Q: The target is a DWNN domain-containing protein from Percomorphaceae fish, possibly just one domain of it: MAHIHYKFASKRSPDTVIFDGPHITLQELKRLIMEREKLRSGDCDLQITNSQTKEEFTDGEGLIAKGSSVIVRRIPVVGARSSSNSKIRNMYVFSRSSHM

The starting binder is a nanobody, numbered sequentially along its chain: QVQLQESGGGLVQAGGSLRLSCAASERLNSRWIQGWFRQGPGKEREFAAAILLSDDSTYYADSVKGRFTISRDNDKNTVYLQMNSLKPDDTAVYYCAATKYTKAIIVTSSKTSDYWGQGTQVTVSS

In silico complex, binder last:
Amino acid sequence: MAHIHYKFASKRSPDTVIFDGPHITLQELKRLIMEREKLRSGDCDLQITNSQTKEEFTDGEGLIAKGSSVIVRRIPVVGARSSSNSKIRNMYVFSRSSHM
Amino acid sequence: QVQLQESGGGLVQAGGSLRLSCAASERLNSRWIQGWFRQGPGKEREFAAAILLSDDSTYYADSVKGRFTISRDNDKNTVYLQMNSLKPDDTAVYYCAATKYTKAIIVTSSKTSDYWGQGTQVTVSS
Repeated sequence: MAHIHYKFASKRSPDTVIFDGPHITLQELKRLIMEREKLRSGDCDLQITNSQTKEEFTDGEGLIAKGSSVIVRRIPVVGARSSSNSKIRNMYVFSRSSHM
Repeated sequence: QVQLQESGGGLVQAGGSLRLSCAASERLNSRWIQGWFRQGPGKEREFAAAILLSDDSTYYADSVKGRFTISRDNDKNTVYLQMNSLKPDDTAVYYCAATKYTKAIIVTSSKTSDYWGQGTQVTVSS
């Protein structure tokens, strides 16, 4: 069995995920953590960073190698659950589109 | 429906050793993970050690690595926790836990465990 360690930045104790094969996808790791913490993907997302290289994993299909240690933080989902911030979000999204 | 019974807790001096046992009410097959969690005074329950019944792979919390050893006796449906070089910070109620393993699982999470023993007190005096 292969493993990784993850730790919420807000918590003291790391956790261990076990899996088959040499990697786990970012998407699958997020799914496991969200399910365990009873977090809904519509309410938040997770930022996952390699604790040693400081690399942030951003590609859901990207692979996280066995033996990795990562730091996890909850982050807001842009546009989801936005009740009062829809206008502001649209303005910021519009600004980002000008760079594409 | 699995029942778990811990034994072997007690009072021990710092630097000493103690062995905990966890007997299962029925034979657990290779799809099971057994482990130990502990809860110290005023603290949250935390992972200590686990063993995968599929291949005997073991996992330890950093705080106990090198001092605690988890093992099992297949014939007795029993898992052991050998605790050496005990410190006062090891004082806790120790809980045996078991869960069925599927593909990927968070082995260190108490929320993952399906079955729990009643707990056994370990007290380490200075």

Where do they meet?

A: The site includes a target strand running from Asp15 to Phe19, nearby Met1, His3 and Tyr6, and a helix carrying Leu32 and Arg36. The binder's CDR3 pairs backbone to backbone with that strand, with CDR2 alongside. Every structure and outcome here is computed, not measured.

Q: What would you expect from Y101N/S109D?

A: Expect much weaker binding, with no reliable pose. In CDR3, Tyr101 packs against the target's Met1 and Ile18, while Ser109 hydrogen-bonds to its Arg36. Aspartate could suit that arginine, but asparagine gives up a broad packing surface. The two effects can't be separated.

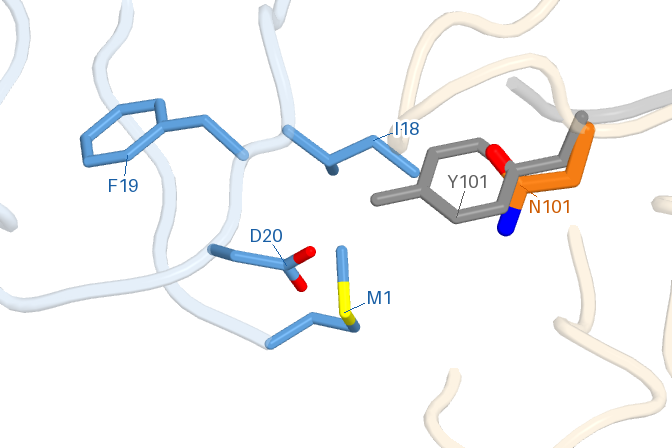
Y101N overlaid on the earlier pose near target Met1 and Ile18, with the old side chain gray, the new one orange and target residues blue. The close-ups each come from a single predicted structure, whose polar contacts are dashed; some don't hold up in repeat predictions, and the text doesn't count them.

Q: If we introduce L52I/D55G, should the binder improve?

A: No, a steep decline is predicted, and the pose becomes uncertain. In CDR2, Leu52 rests on the target's Met1 and Ile18, and Asp55 only grazes Met1. Isoleucine's earlier branch may fit badly, or glycine may loosen the loop.

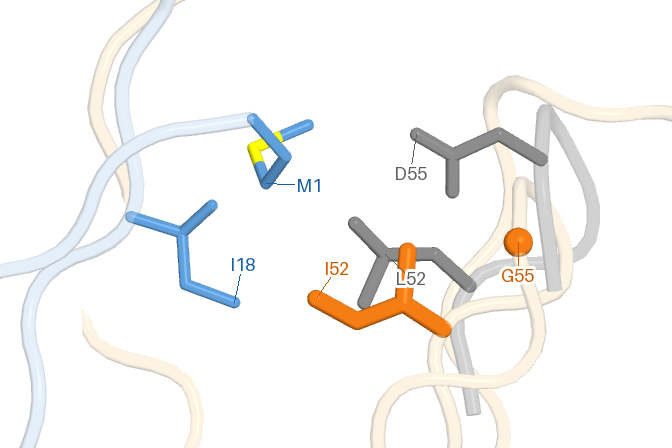
L52I/D55G beside target Met1 and Ile18.

Q: Briefly: I106K and binding?

A: It is predicted to impair it badly, leaving no dependable pose. The binder's Ile106 nestles among the target's Tyr6, Asp15, Leu32 and Arg36. Lysine probably pays to bury its charge there, close to an arginine.

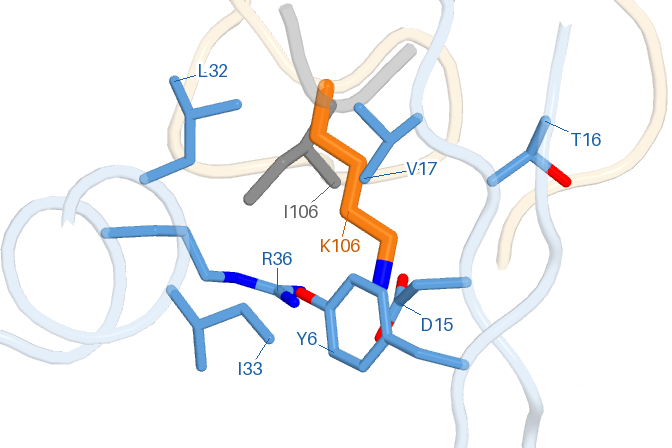
I106K overlaid on the earlier pose among target Tyr6, Asp15, Leu32 and Arg36.

Q: How would Y59S change the interaction?

A: It would weaken it greatly in the model, which finds no convincing pose. Tyr59 in CDR2 lies against the target's His3 and Ile18, and serine is probably too short to replace that ring.

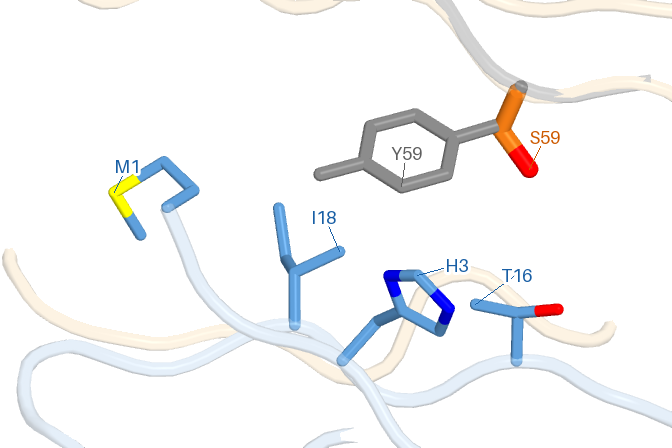
Y59S overlaid on the earlier pose near target His3 and Ile18.

Q: What would you expect with T108Y?

A: Expect far weaker binding and no settled pose. The binder's Thr108 hydrogen-bonds to the target's Asp15 and the backbone of its Thr16. Tyrosine holds its hydroxyl much farther out, so it probably loses those bonds and crowds the strand.

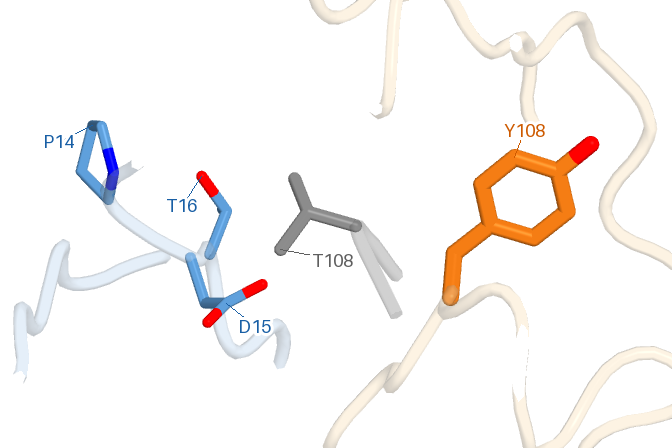
T108Y overlaid on the earlier pose beside target Asp15 and Thr16.

Q: Should we expect A104D to help?

A: No, expect a large decline, with no trustworthy pose. The binder's Ala104 touches the target's Phe19, and a carboxylate would likely shed water against that greasy ring without finding compensation.

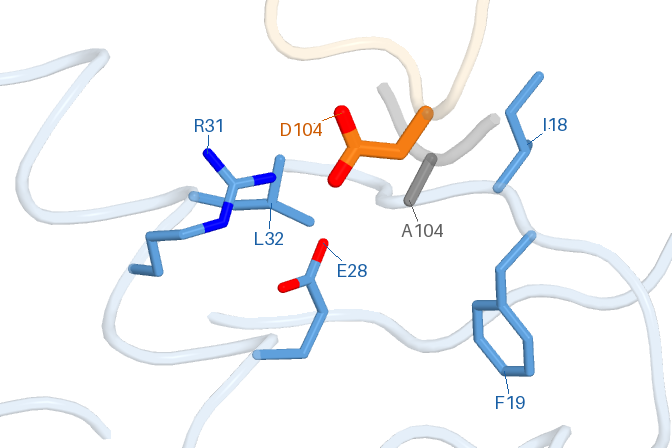
A104D overlaid on the earlier pose near target Phe19, Glu28 and Leu32.

Q: In short: L52W and binding?

A: The prediction is severe impairment, without a clear pose. Tryptophan is hydrophobic, but may be too bulky for the space the binder's Leu52 fills against the target's Met1 and Ile18.

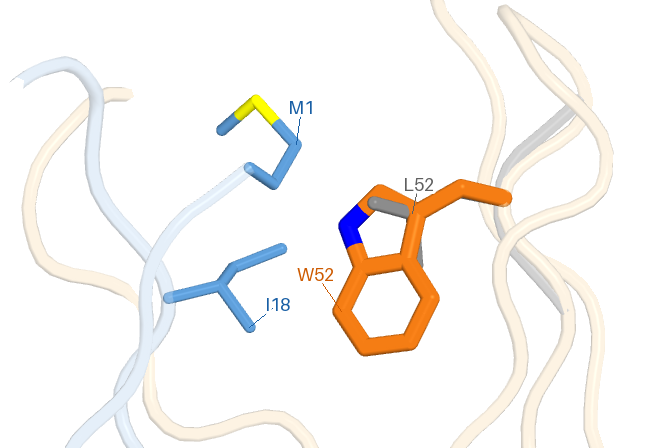
L52W overlaid on the earlier pose beside target Met1 and Ile18.

Q: How would L52V/D55L affect the interaction?

A: It is predicted to weaken it, less drastically, though the pose remains uncertain. Valine may fall short of the target's Met1 and Ile18, while leucine replaces an aspartate that hardly touches the target. Either swap could be responsible, and the starting sequence remains the working design.

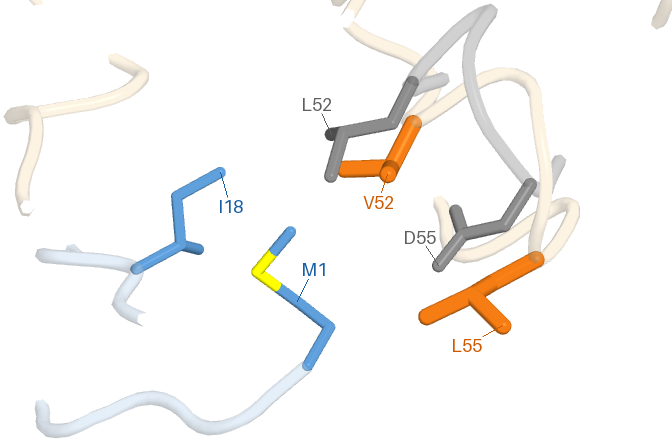
L52V/D55L beside target Met1 and Ile18.

Q: What would you expect from A104P/K111D?

A: Expect stronger binding, making this variant the working design. The binder's Pro104 keeps alanine's contact with the target's Phe19 and adds Ile24, and its ring may also steady CDR3. Asp111 brushes the target's Lys38 where Lys111 brushed Arg36, plausibly a better charge match. Neither swap can take sole credit.

Elsewhere, the binder's Asp62 and Thr108 gain hydrogen bonds to the target's Ser13 and Arg36, respectively. Its Tyr59 shifts from His3 and Ile18 to Thr16, and its Leu52 loses Met1.

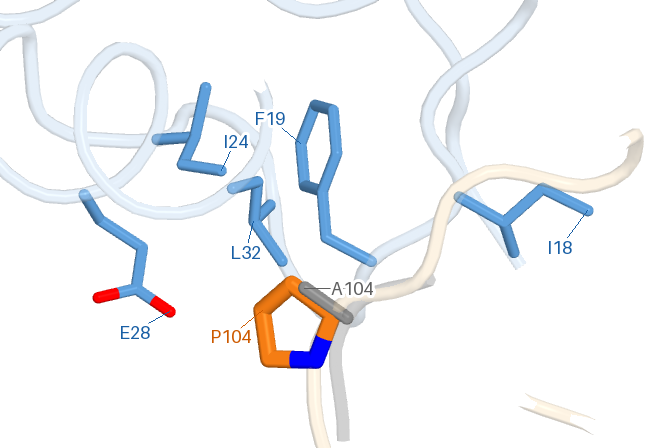
A104P near target Phe19 and Ile24.

Q: If we add Y101W/V107S, should the binder improve?

A: No, a sharp decline is predicted, with no reliable pose. The binder's Tyr101 now covers the target's Met1, Ile18, Phe19 and Asp20, hydrogen-bonding to the Asp20 backbone. Its Val107 pairs with the target's Thr16 backbone and packs against Thr16 and Ile18. Tryptophan may crowd the first patch, while serine offers less packing and favors strands less than valine.

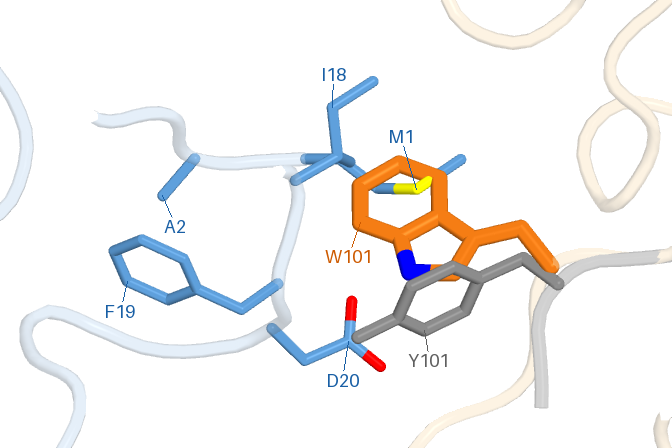
Y101W overlaid on the earlier pose near target Met1, Ile18, Phe19 and Asp20.

Q: Briefly: P104R/S109T and binding?

A: It impairs it heavily in the model, and no firm pose emerges. Arginine puts a long, charged chain where the binder's Pro104 meets the target's Phe19 and Ile24. That seems the likelier problem, but threonine's extra methyl could also disturb Ser109's contact with the target's Arg36.

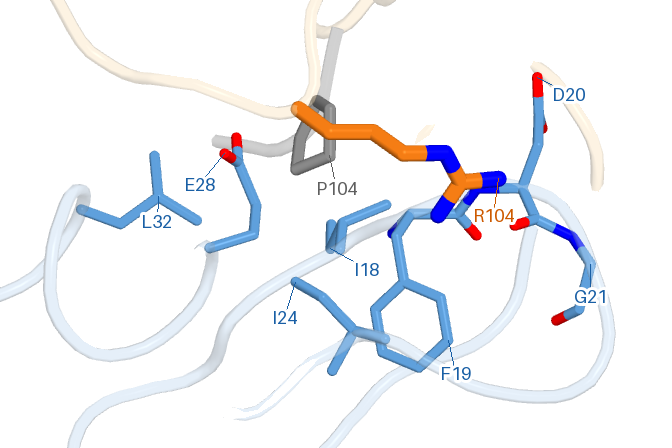
P104R overlaid on the earlier pose near target Phe19 and Ile24.

Q: How would Y101D change the interaction?

A: It would be expected to weaken it greatly, leaving the pose unresolved. Aspartate removes the binder's ring from the target's Met1, Ile18 and Phe19, and its charge may repel the target's Asp20.

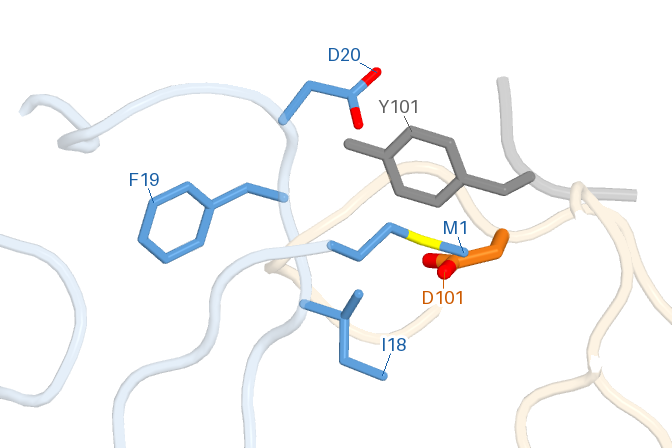
Y101D overlaid on the earlier pose near target Met1, Ile18, Phe19 and Asp20.

Q: What would you expect with Y101M/P104W?

A: Expect much weaker binding and no convincing pose. Both swaps are hydrophobic, so shape may be the issue. Tryptophan could overfill proline's spot by the target's Phe19 and Ile24, and flexible methionine may cover its Met1 and Ile18 less firmly than tyrosine.

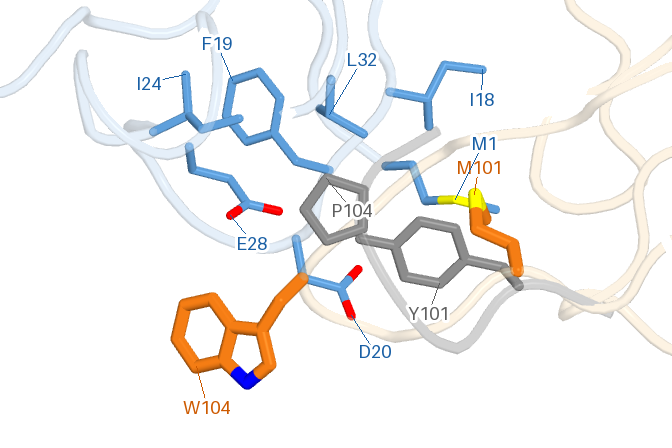
Y101M/P104W overlaid on the earlier pose near target Met1, Ile18, Phe19 and Ile24.

Q: Should we expect Y101F to help?

A: Yes, improvement is expected, and the swap joins the working design. Phenylalanine keeps tyrosine's packing on the target's Met1, Ile18, Phe19 and Asp20. The hydrogen bond to the Asp20 backbone goes, as does the binder's Ser109 contact with Arg36. Those losses don't explain a gain, but perhaps the patch prefers a wholly nonpolar side chain.

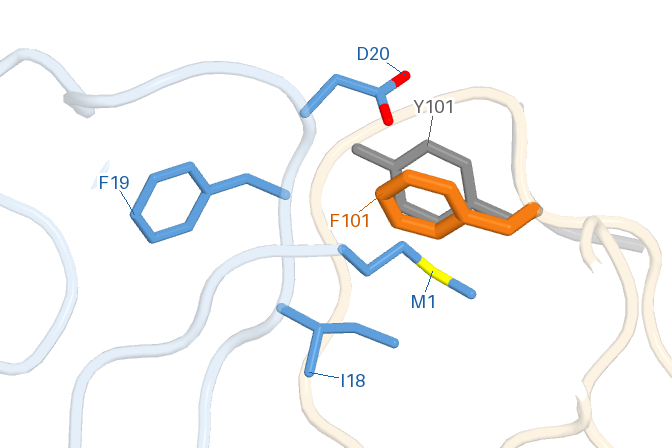
Y101F beside target Met1, Ile18, Phe19 and Asp20.

Q: In short: F101S/I105H and binding?

A: It is predicted to impair it badly, with no dependable pose. Serine gives up the binder's Phe101 ring. The binder's Ile105 packs on the target's Ile18 and pairs with its backbone, and histidine could keep that bond but is more polar. Either swap may strip hydrophobic cover from Ile18.

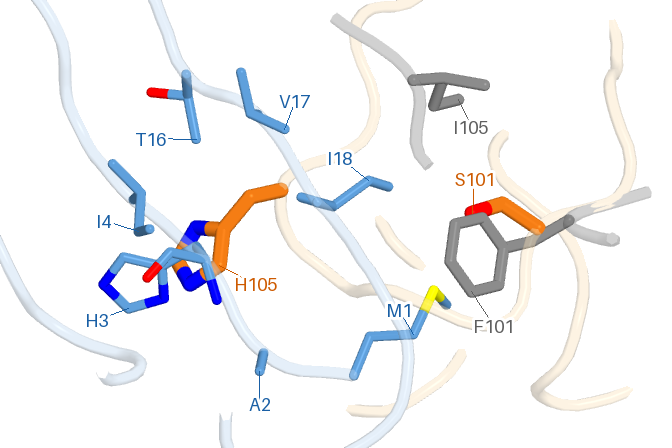
F101S/I105H overlaid on the earlier pose near target Met1, Thr16 and Ile18.

Q: How would L53G/F101L change the interaction?

A: It is predicted to strengthen it, so both swaps are carried forward. The binder's Leu101 retains the target's Met1, Ile18 and Phe19 but no longer reaches Asp20. Position 53 in CDR2 has no lasting target contact as leucine or glycine. The binder's Ile33, Leu52 and Ser54 all gain contact with Met1, while its Ile105 stops packing on Ile18. Glycine may let CDR2 settle closer, or leucine may make room.

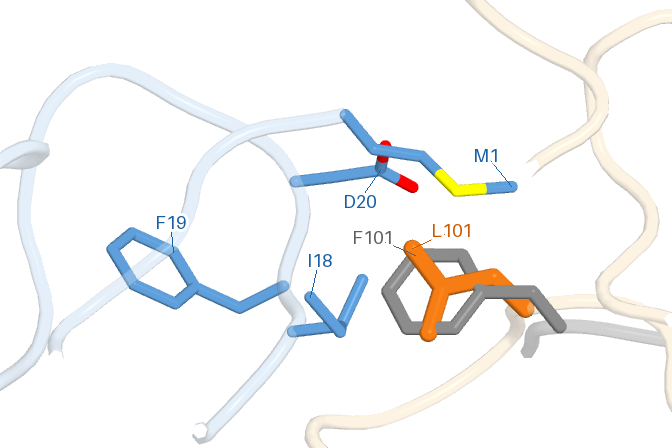
F101L beside target Met1, Ile18, Phe19 and Asp20.

Q: Which design comes out best?

A: The one carrying L53G/Y101L/A104P/K111D, predicted to bind far better than the start, with a confidently modelled interface: QVQLQESGGGLVQAGGSLRLSCAASERLNSRWIQGWFRQGPGKEREFAAAILGSDDSTYYADSVKGRFTISRDNDKNTVYLQMNSLKPDDTAVYYCAATKLTKPIIVTSSDTSDYWGQGTQVTVSS

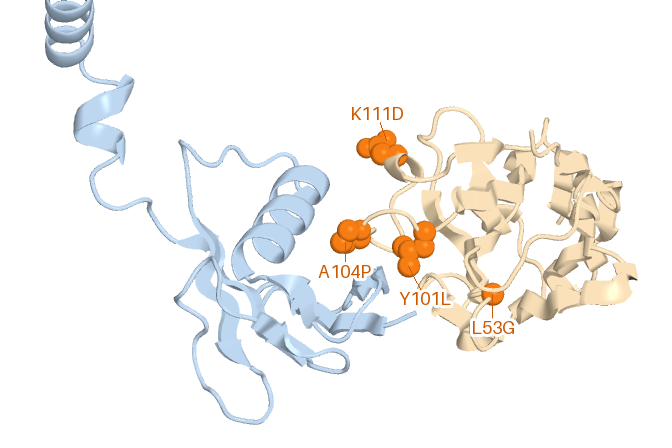
The final complex, with the target pale blue, the binder pale orange and the changed side chains as orange spheres.

Q: What does this target want from a binder?

A: The predictions favor a CDR3 that pairs with the target's strand, through the backbones of binder Ile105 and Val107, flanked by snug hydrophobic side chains. Position 101 suits phenylalanine or, alongside Gly53, leucine against the target's Met1, Ile18 and Phe19. Position 104 suits something compact and nonpolar, such as proline, and Ile106 fills the space by the target's Tyr6 and Leu32. In CDR2, they favor keeping Leu52 and Tyr59.

Polar contacts complete the modelled interface. The binder's Thr108 bonds to the target's Asp15 and Arg36, its Asp62 bonds to Ser13, and its Arg31 forms a salt bridge with Asp20.

The predictions argue against charge at binder positions 101, 104 and 106, much larger side chains at 52 and 108, and shrinking Tyr59 to serine.